The surface that this nanobody covers on its target, a fimbrial protein from Gammaproteobacteria, consists of neighbouring strands and the loops beside them. It mixes nonpolar leucine, alanine and proline with the long, positively charged side chains of arginine and lysine. All structures here come from a model, and every effect on binding is a prediction made by scoring them, not a measurement.

Target sequence: MRSSSAIPVRACRTHPVLPISAGVLVCQKTWLRASLLGLGIATSYFPLAANAVLTQVMTQRVVVHAVAVASACRVVVEGDSVGSNRLSFGVYNKGTGNAPVARPLTFWLYEEGATIPGCSAFLVSPLASVRFGNLGQLDAGGVITRGAGGHVRVDIRAADPQADYRGAITAQSAQVNYPSAFAAQGRLAFLAKPVALEQASAGEYRGTLSFVVTYN

Starting nanobody: QVQLQESGGGLVQPGGSLRLSCAASGFTVSEYRVGWFRQAPGKEREFVAASLAAAGVTNYADSVKGRFTISTDNAKNTVYLQMNSLNSGDTAVYYCAALDWSVPYRGREQRYVYWGQGTQVTVSS

Predicted complex (target, then binder):
Amino acid sequence: MRSSSAIPVRACRTHPVLPISAGVLVCQKTWLRASLLGLGIATSYFPLAANAVLTQVMTQRVVVHAVAVASACRVVVEGDSVGSNRLSFGVYNKGTGNAPVARPLTFWLYEEGATIPGCSAFLVSPLASVRFGNLGQLDAGGVITRGAGGHVRVDIRAADPQADYRGAITAQSAQVNYPSAFAAQGRLAFLAKPVALEQASAGEYRGTLSFVVTYN
Amino acid sequence: QVQLQESGGGLVQPGGSLRLSCAASGFTVSEYRVGWFRQAPGKEREFVAASLAAAGVTNYADSVKGRFTISTDNAKNTVYLQMNSLNSGDTAVYYCAALDWSVPYRGREQRYVYWGQGTQVTVSS
């Protein structure tokens, strides 16, 4: 006769608590739960978990997504890589105070169906323009981020000498113009760097910056 | 301290080539606009080429486009100027100069802050 009451074994897999979950206690091979001995010896509350928490509290990570809203030609953003609109600044440790490194952000423009950069649409007028920001994306300090506590911003600037404005992109200065012949080559370069990290809490910060590429 | 040291100048025949080096210390060269300038005797110093390697941006004076190439070796913290098809008009002292990437650039009038001592290039038959 079948008298097996199968008590389900909990998944022995670890759970997510830490990326470093040694996969251990969790899954902990839990049949051992039947042995209540010594498990209350709280030494299992070993500082490893506390150590991981402290490490995260000391670190900052800033990410910005650059989003083309409209363009005279097809836009391919090169953030972390070609075709990625995500621009990551890596992990910054508040305890060391090292300055963040500037990261490139490039807008590549293509004719419909082309594989070589170029945008002849700009040649109908003397200037091409990039206008940055929707409501709530820029302030006086640059690109707004949200996340942990603090006023972290991203300072983004045009890198091409042909840009008519090469200062920080802010709510007050959010447009860059180019000679049409230059813009028609299909490469508009920027550099970006997070700022105001020293006074901001550890944790993650995320921002979005929309842009429009047009001609006049 | 911030220092720039040029090298690679010398005497070369017309049509020949030279490569100038600008070794930098005290800053990361790829995050600076690094420019090459030249001055012939009795003439004003003129712009030759510049790069901002972190952004992949280069620009050249019209008189050297197609003949000169600027490049950067980040591991050596050094900027190069490859000069090909040299002619007598290229005879000058060549200077390397640097400016922080975040300083607003306004055409060719922007003042570079750090300057090398110069290296002589002479093109003669």

Numbering is sequential along each chain, not by an antibody scheme. At the start, the binder's Leu52, Ala54 and Ala55 in CDR2 and Trp101 in CDR3 gather around target Leu191. Each step alters the reference, meaning the best design so far, and is compared with it.

## Step 1: position 33

With tryptophan in place of Arg33 in CDR1, the design ranks higher and becomes the reference. The arginine hydrogen-bonds to the backbone of target Ala159 but lies near the like charge of target Arg166. Tryptophan instead rests against target Pro161. Relief of repulsion and new nonpolar contact probably outweigh the lost bond.

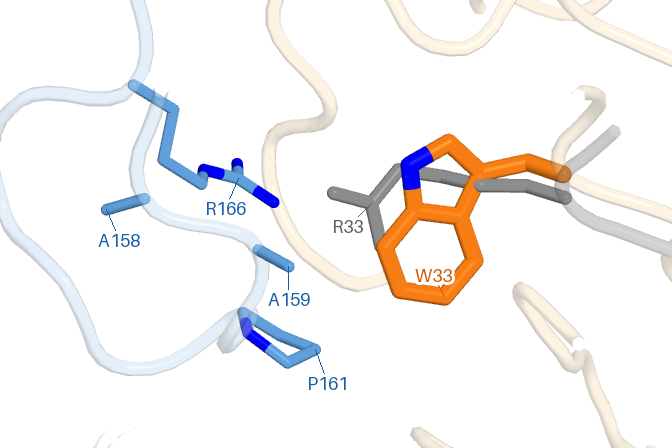
Tryptophan (orange) in place of Arg33 (gray), with target Ala158, Ala159, Pro161 and Arg166 (blue). The close-ups each come from a single predicted structure, whose polar contacts are dashed; the text follows the consensus of the predictions, so the two can differ.

## Step 2: positions 99 and 102

Glutamate in place of Leu99 and leucine in place of Ser102, both in CDR3, make predicted binding weaker. Serine touches target Arg157 and bonds to it through the backbone, whereas leucine keeps no lasting contact. The backbone bond from binder Gly56 to target Arg187 also disappears. Neither residue at position 99 steadily engages the target, although an indirect effect cannot be excluded.

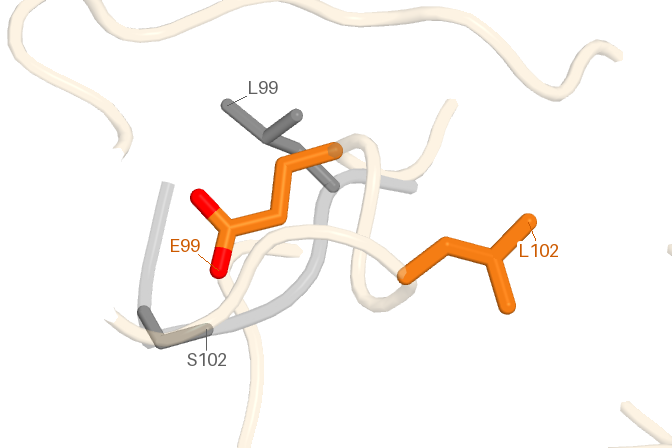
Leucine in place of Ser102 and glutamate in place of Leu99, with the old binder superimposed on the new pose.

## Step 3: position 102

The modelled interface improves with tyrosine in place of Ser102, and the change is kept. Tyrosine preserves serine's contacts with target Arg157, lies against target Asp155 and Lys193, and hydrogen-bonds to the aspartate. Its ring seems suited to the hydrocarbon stems of the basic residues, and its hydroxyl to the acid. Elsewhere, binder Gln110 gains a hydrogen bond to target Arg166.

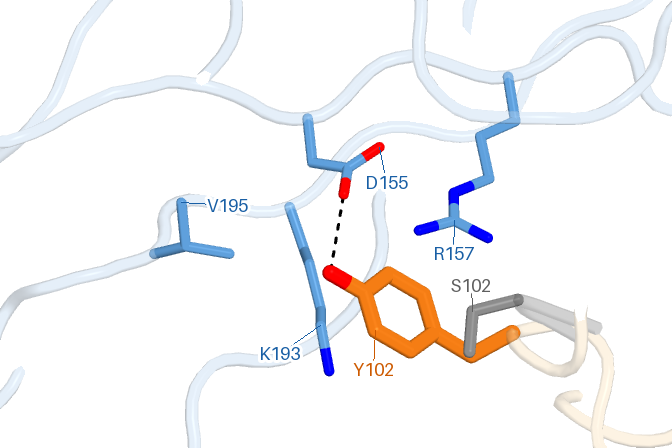
Tyrosine in place of Ser102, with target Asp155, Arg157, Lys193 and Val195.

## Step 4: positions 102 and 111

A design with threonine in place of Tyr102 and tyrosine in place of Arg111 is inferior by the score. Threonine retains the contacts with target Arg157 but not those with Asp155 and Lys193, and a new salt bridge from binder Glu31 to target Lys193 does not compensate. Position 111 in CDR3 has no stable target partner in either form, so losing the ring at 102 is the likelier cause.

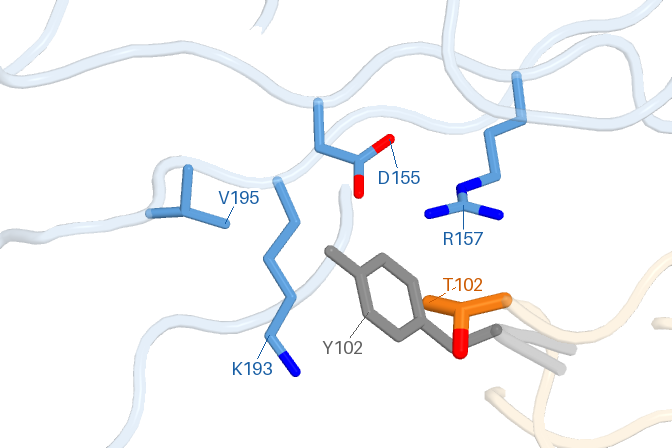
Threonine in place of Tyr102, with target Asp155, Arg157, Lys193 and Val195.

## Step 5: position 52

Valine in place of Leu52 in CDR2 ranks far lower. Leucine sits against target Leu191, while the valine variant cannot be placed on the target with confidence. The shorter, branched side chain may fail to reach this nonpolar spot, but no reliable contacts are available to confirm that.

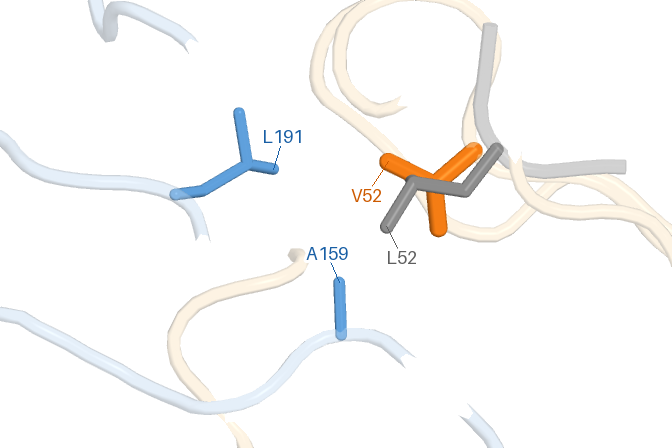
Valine in place of Leu52, with target Ala159 and Leu191.

## Step 6: positions 105 and 110

Predicted binding is much weaker with methionine in place of both Tyr105 and Gln110 in CDR3. In the reference, the tyrosine lies against target Arg166 and the glutamine hydrogen-bonds to it. Both methionines still touch that arginine, but the bond is gone. Arg166 may prefer an aromatic or polar partner, although the two changes cannot be separated.

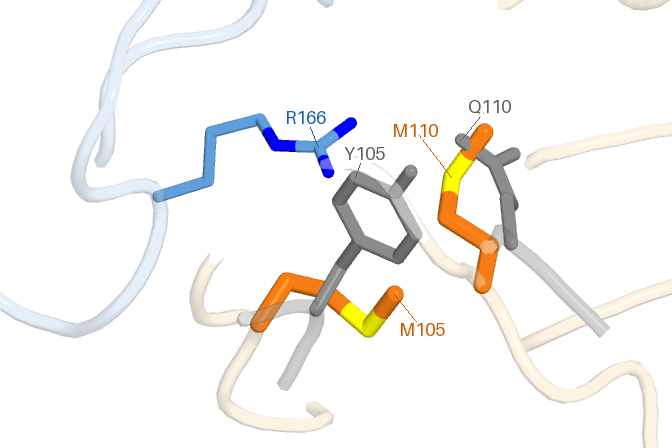
Methionines in place of Tyr105 and Gln110, with target Arg166.

## Step 7: position 102

Arginine in place of Tyr102 is predicted to destabilize the complex. It keeps the contacts with target Arg157 and forms a salt bridge with target Asp155, but brings positive charge close to target Lys193. Binder Gln110 also loses its bond to target Arg166. An acid flanked by basic residues appears better served by neutral tyrosine.

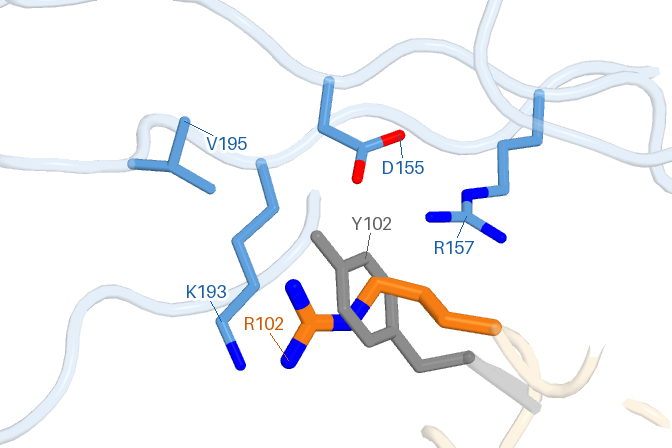
Arginine in place of Tyr102, with target Asp155, Arg157, Lys193 and Val195.

## Step 8: positions 54 and 105

Phenylalanine in place of Ala54, together with tryptophan in place of Tyr105, is far inferior by the score. The original residues contact target Leu191 and Arg166, respectively, and the variant has no dependable binding orientation. Either larger side chain might crowd the interface, but the cause is unresolved.

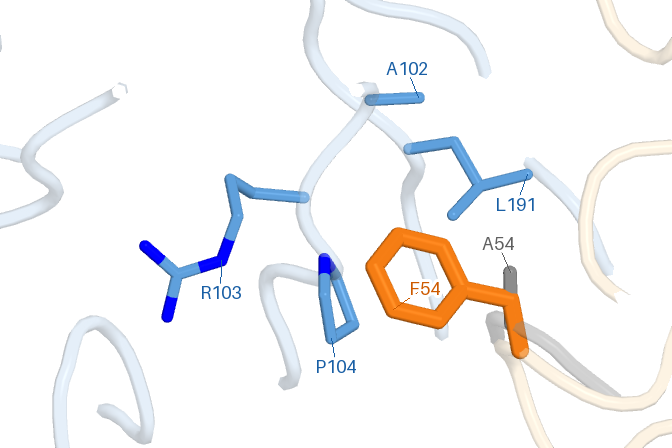
Phenylalanine in place of Ala54, with target Ala102, Arg103, Pro104 and Leu191.

## Step 9: positions 31 and 101

With valine in place of Glu31 in CDR1 and isoleucine in place of Trp101, the modelled interface deteriorates sharply. The glutamate only grazes the target, but the tryptophan spans target Ala102, Arg157, Leu191 and Lys193. Neither replacement holds a steady contact. The binder shifts, losing interactions at its Ala54, Gly56 and Tyr102. Removal of the central aromatic residue is the more plausible cause, though it is not tested alone.

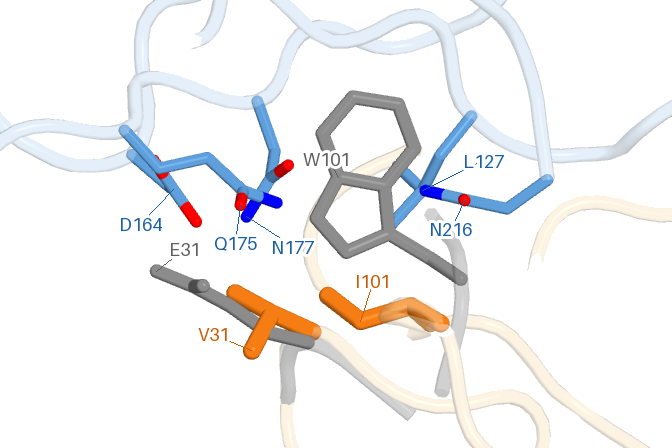
Isoleucine in place of Trp101 and valine in place of Glu31, with the old binder overlaid on the new pose and target Leu127, Asp164, Gln175, Asn177 and Asn216 drawn.

## Step 10: positions 56 and 104

Combining valine in place of Gly56 in CDR2 with threonine in place of Pro104 in CDR3 gives a design that ranks far lower. The glycine backbone bonds to target Arg187, and the proline just brushes target Arg157. The variant's placement is too uncertain for contacts to explain the result. Glycine and proline both strongly influence backbone shape, so either loop may be distorted.

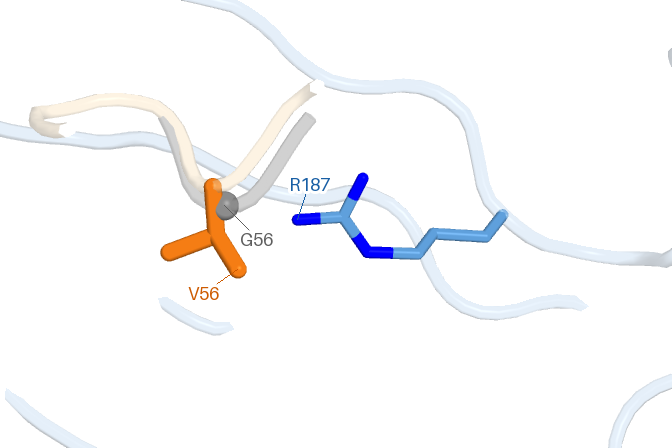
Valine in place of Gly56, with target Arg187.

## Step 11: position 57

Tyrosine in place of Val57 in CDR2 is predicted to destabilize the complex greatly. Valine rests on Ala159 in a target loop, whereas the model finds no convincing arrangement with tyrosine. There may be too little room here for a ring.

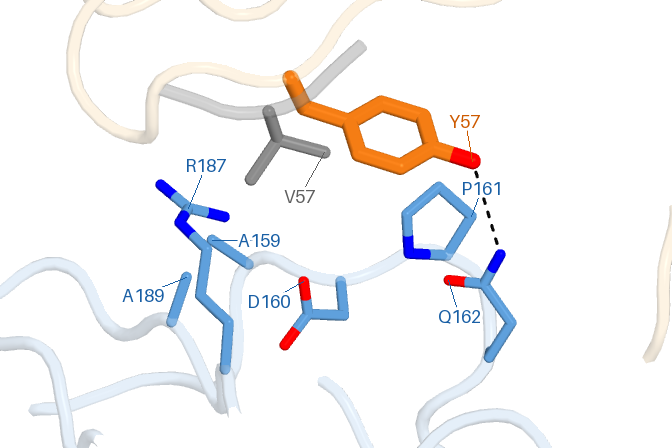
Tyrosine in place of Val57, with target Ala159 to Gln162, Arg187 and Ala189.

## Step 12: position 106

Phenylalanine in place of Arg106 in CDR3 leaves predicted binding much weaker. Arginine lies against target Tyr165, but phenylalanine settles on target Pro161 and Arg166. Binder Trp33 and Tyr105 lose their respective contacts with those residues, and binder Tyr102 loses its bond to target Asp155. Although binder Pro104 gains contacts with target Arg166, the ring apparently displaces better partners.

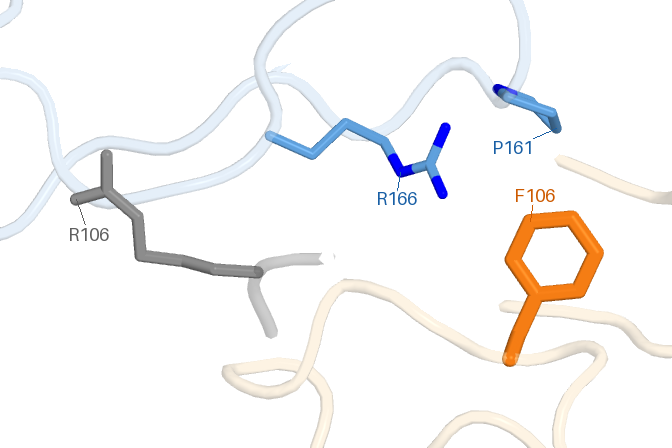
Phenylalanine in place of Arg106, with the old binder overlaid on the new pose beside target Pro161 and Arg166.

## Step 13: position 57

With alanine in place of Val57, the design ranks lower. Valine's packing against target Ala159 gives way to glancing contact with target Ala159, Asp160 and Arg187. Taken with the tyrosine result, this suggests that the site suits a side chain of intermediate size.

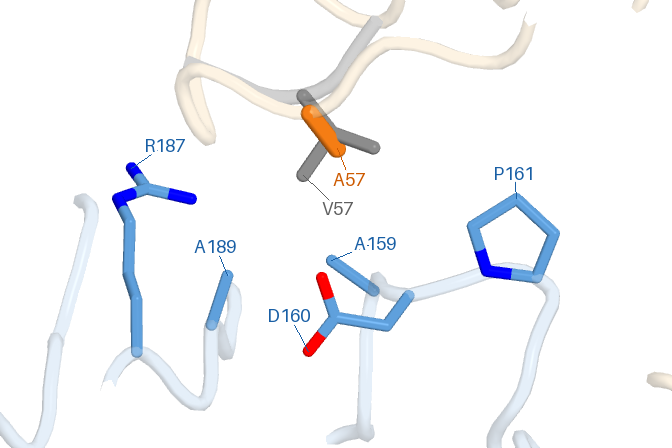
Alanine in place of Val57, with target Ala159, Asp160, Pro161, Arg187 and Ala189.

## Step 14: positions 54 and 56

Leucine in place of Ala54 and arginine in place of Gly56 give a design that is superior by the score and becomes the reference. Leucine keeps alanine's contact with target Leu191 and extends to target Ala102 and Pro104. Arginine preserves the backbone bond to target Arg187 and, despite the proximity of that like charge, adds a salt bridge with target Glu78. Either change or both may be responsible. The result also shows that position 54 can accept a larger residue and that glycine is not essential at 56.

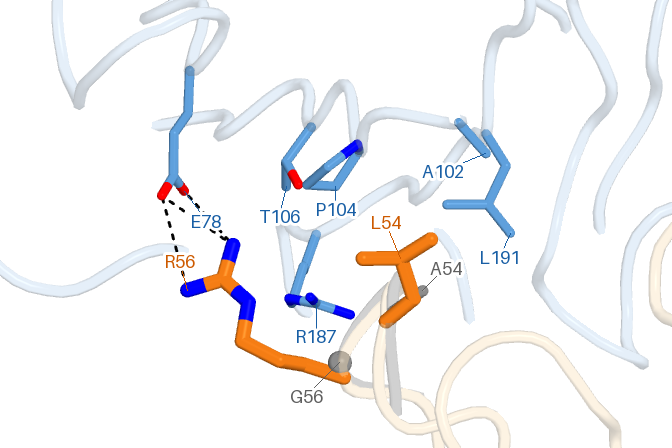
Leucine in place of Ala54 and arginine in place of Gly56, with target Glu78, Ala102, Pro104, Thr106, Arg187 and Leu191.

## Step 15: position 101

Phenylalanine in place of Trp101 leaves predicted binding essentially unchanged, and the reference keeps tryptophan. The smaller ring still contacts target Arg157 and Leu191, exchanging target Ala102 and Lys193 for Ala159. Binder Tyr102 loses its bonds to target Asp155 and Arg157, but gains contact with target Ala102 and a bond to the backbone of target Leu191. These gains and losses appear to balance.

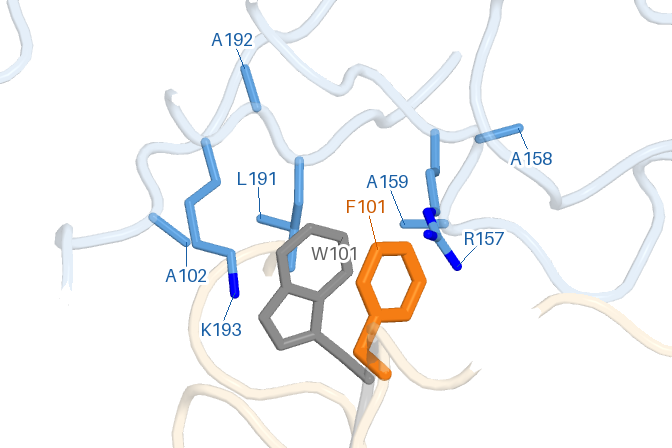
Phenylalanine in place of Trp101, with target Ala102, Arg157 to Ala159 and Leu191 to Lys193.

## What the target wants from a binder

The best design is that of step 14, which carries Trp33, Leu54, Arg56 and Tyr102. It ranks far higher than the start, and its interface is predicted with confidence.

Final nanobody: QVQLQESGGGLVQPGGSLRLSCAASGFTVSEYWVGWFRQAPGKEREFVAASLALARVTNYADSVKGRFTISTDNAKNTVYLQMNSLNSGDTAVYYCAALDWYVPYRGREQRYVYWGQGTQVTVSS

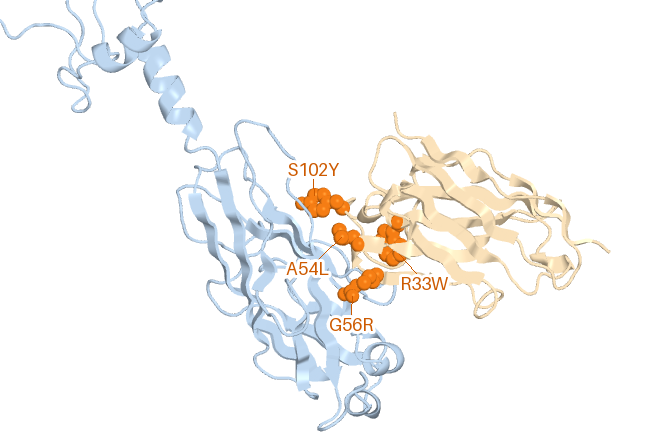
The final complex, with the target pale blue, the binder pale orange and the side chains that differ from the start as orange spheres.

The predictions favor nonpolar cover for target Leu191, supplied by binder Leu52, Leu54 and Ala55 and by tryptophan or phenylalanine at 101. They prefer tyrosine at 102 to meet target Asp155, Arg157 and Lys193, and tryptophan at 33 with a medium-sized valine at 57 against the target loop bearing Ala159 and Pro161. Binder Arg56, which reaches target Glu78, is favored in combination with Leu54. Around target Tyr165 and Arg166, the models support keeping binder Tyr105, Arg106 and Gln110.

The predictions argue against arginine at 33 or 102, shorter side chains at 52 or 57, tyrosine at 57, phenylalanine at 106 and paired methionines at 105 and 110. On this charged surface, a new salt bridge or nonpolar contact seems most useful when the existing interactions survive alongside it.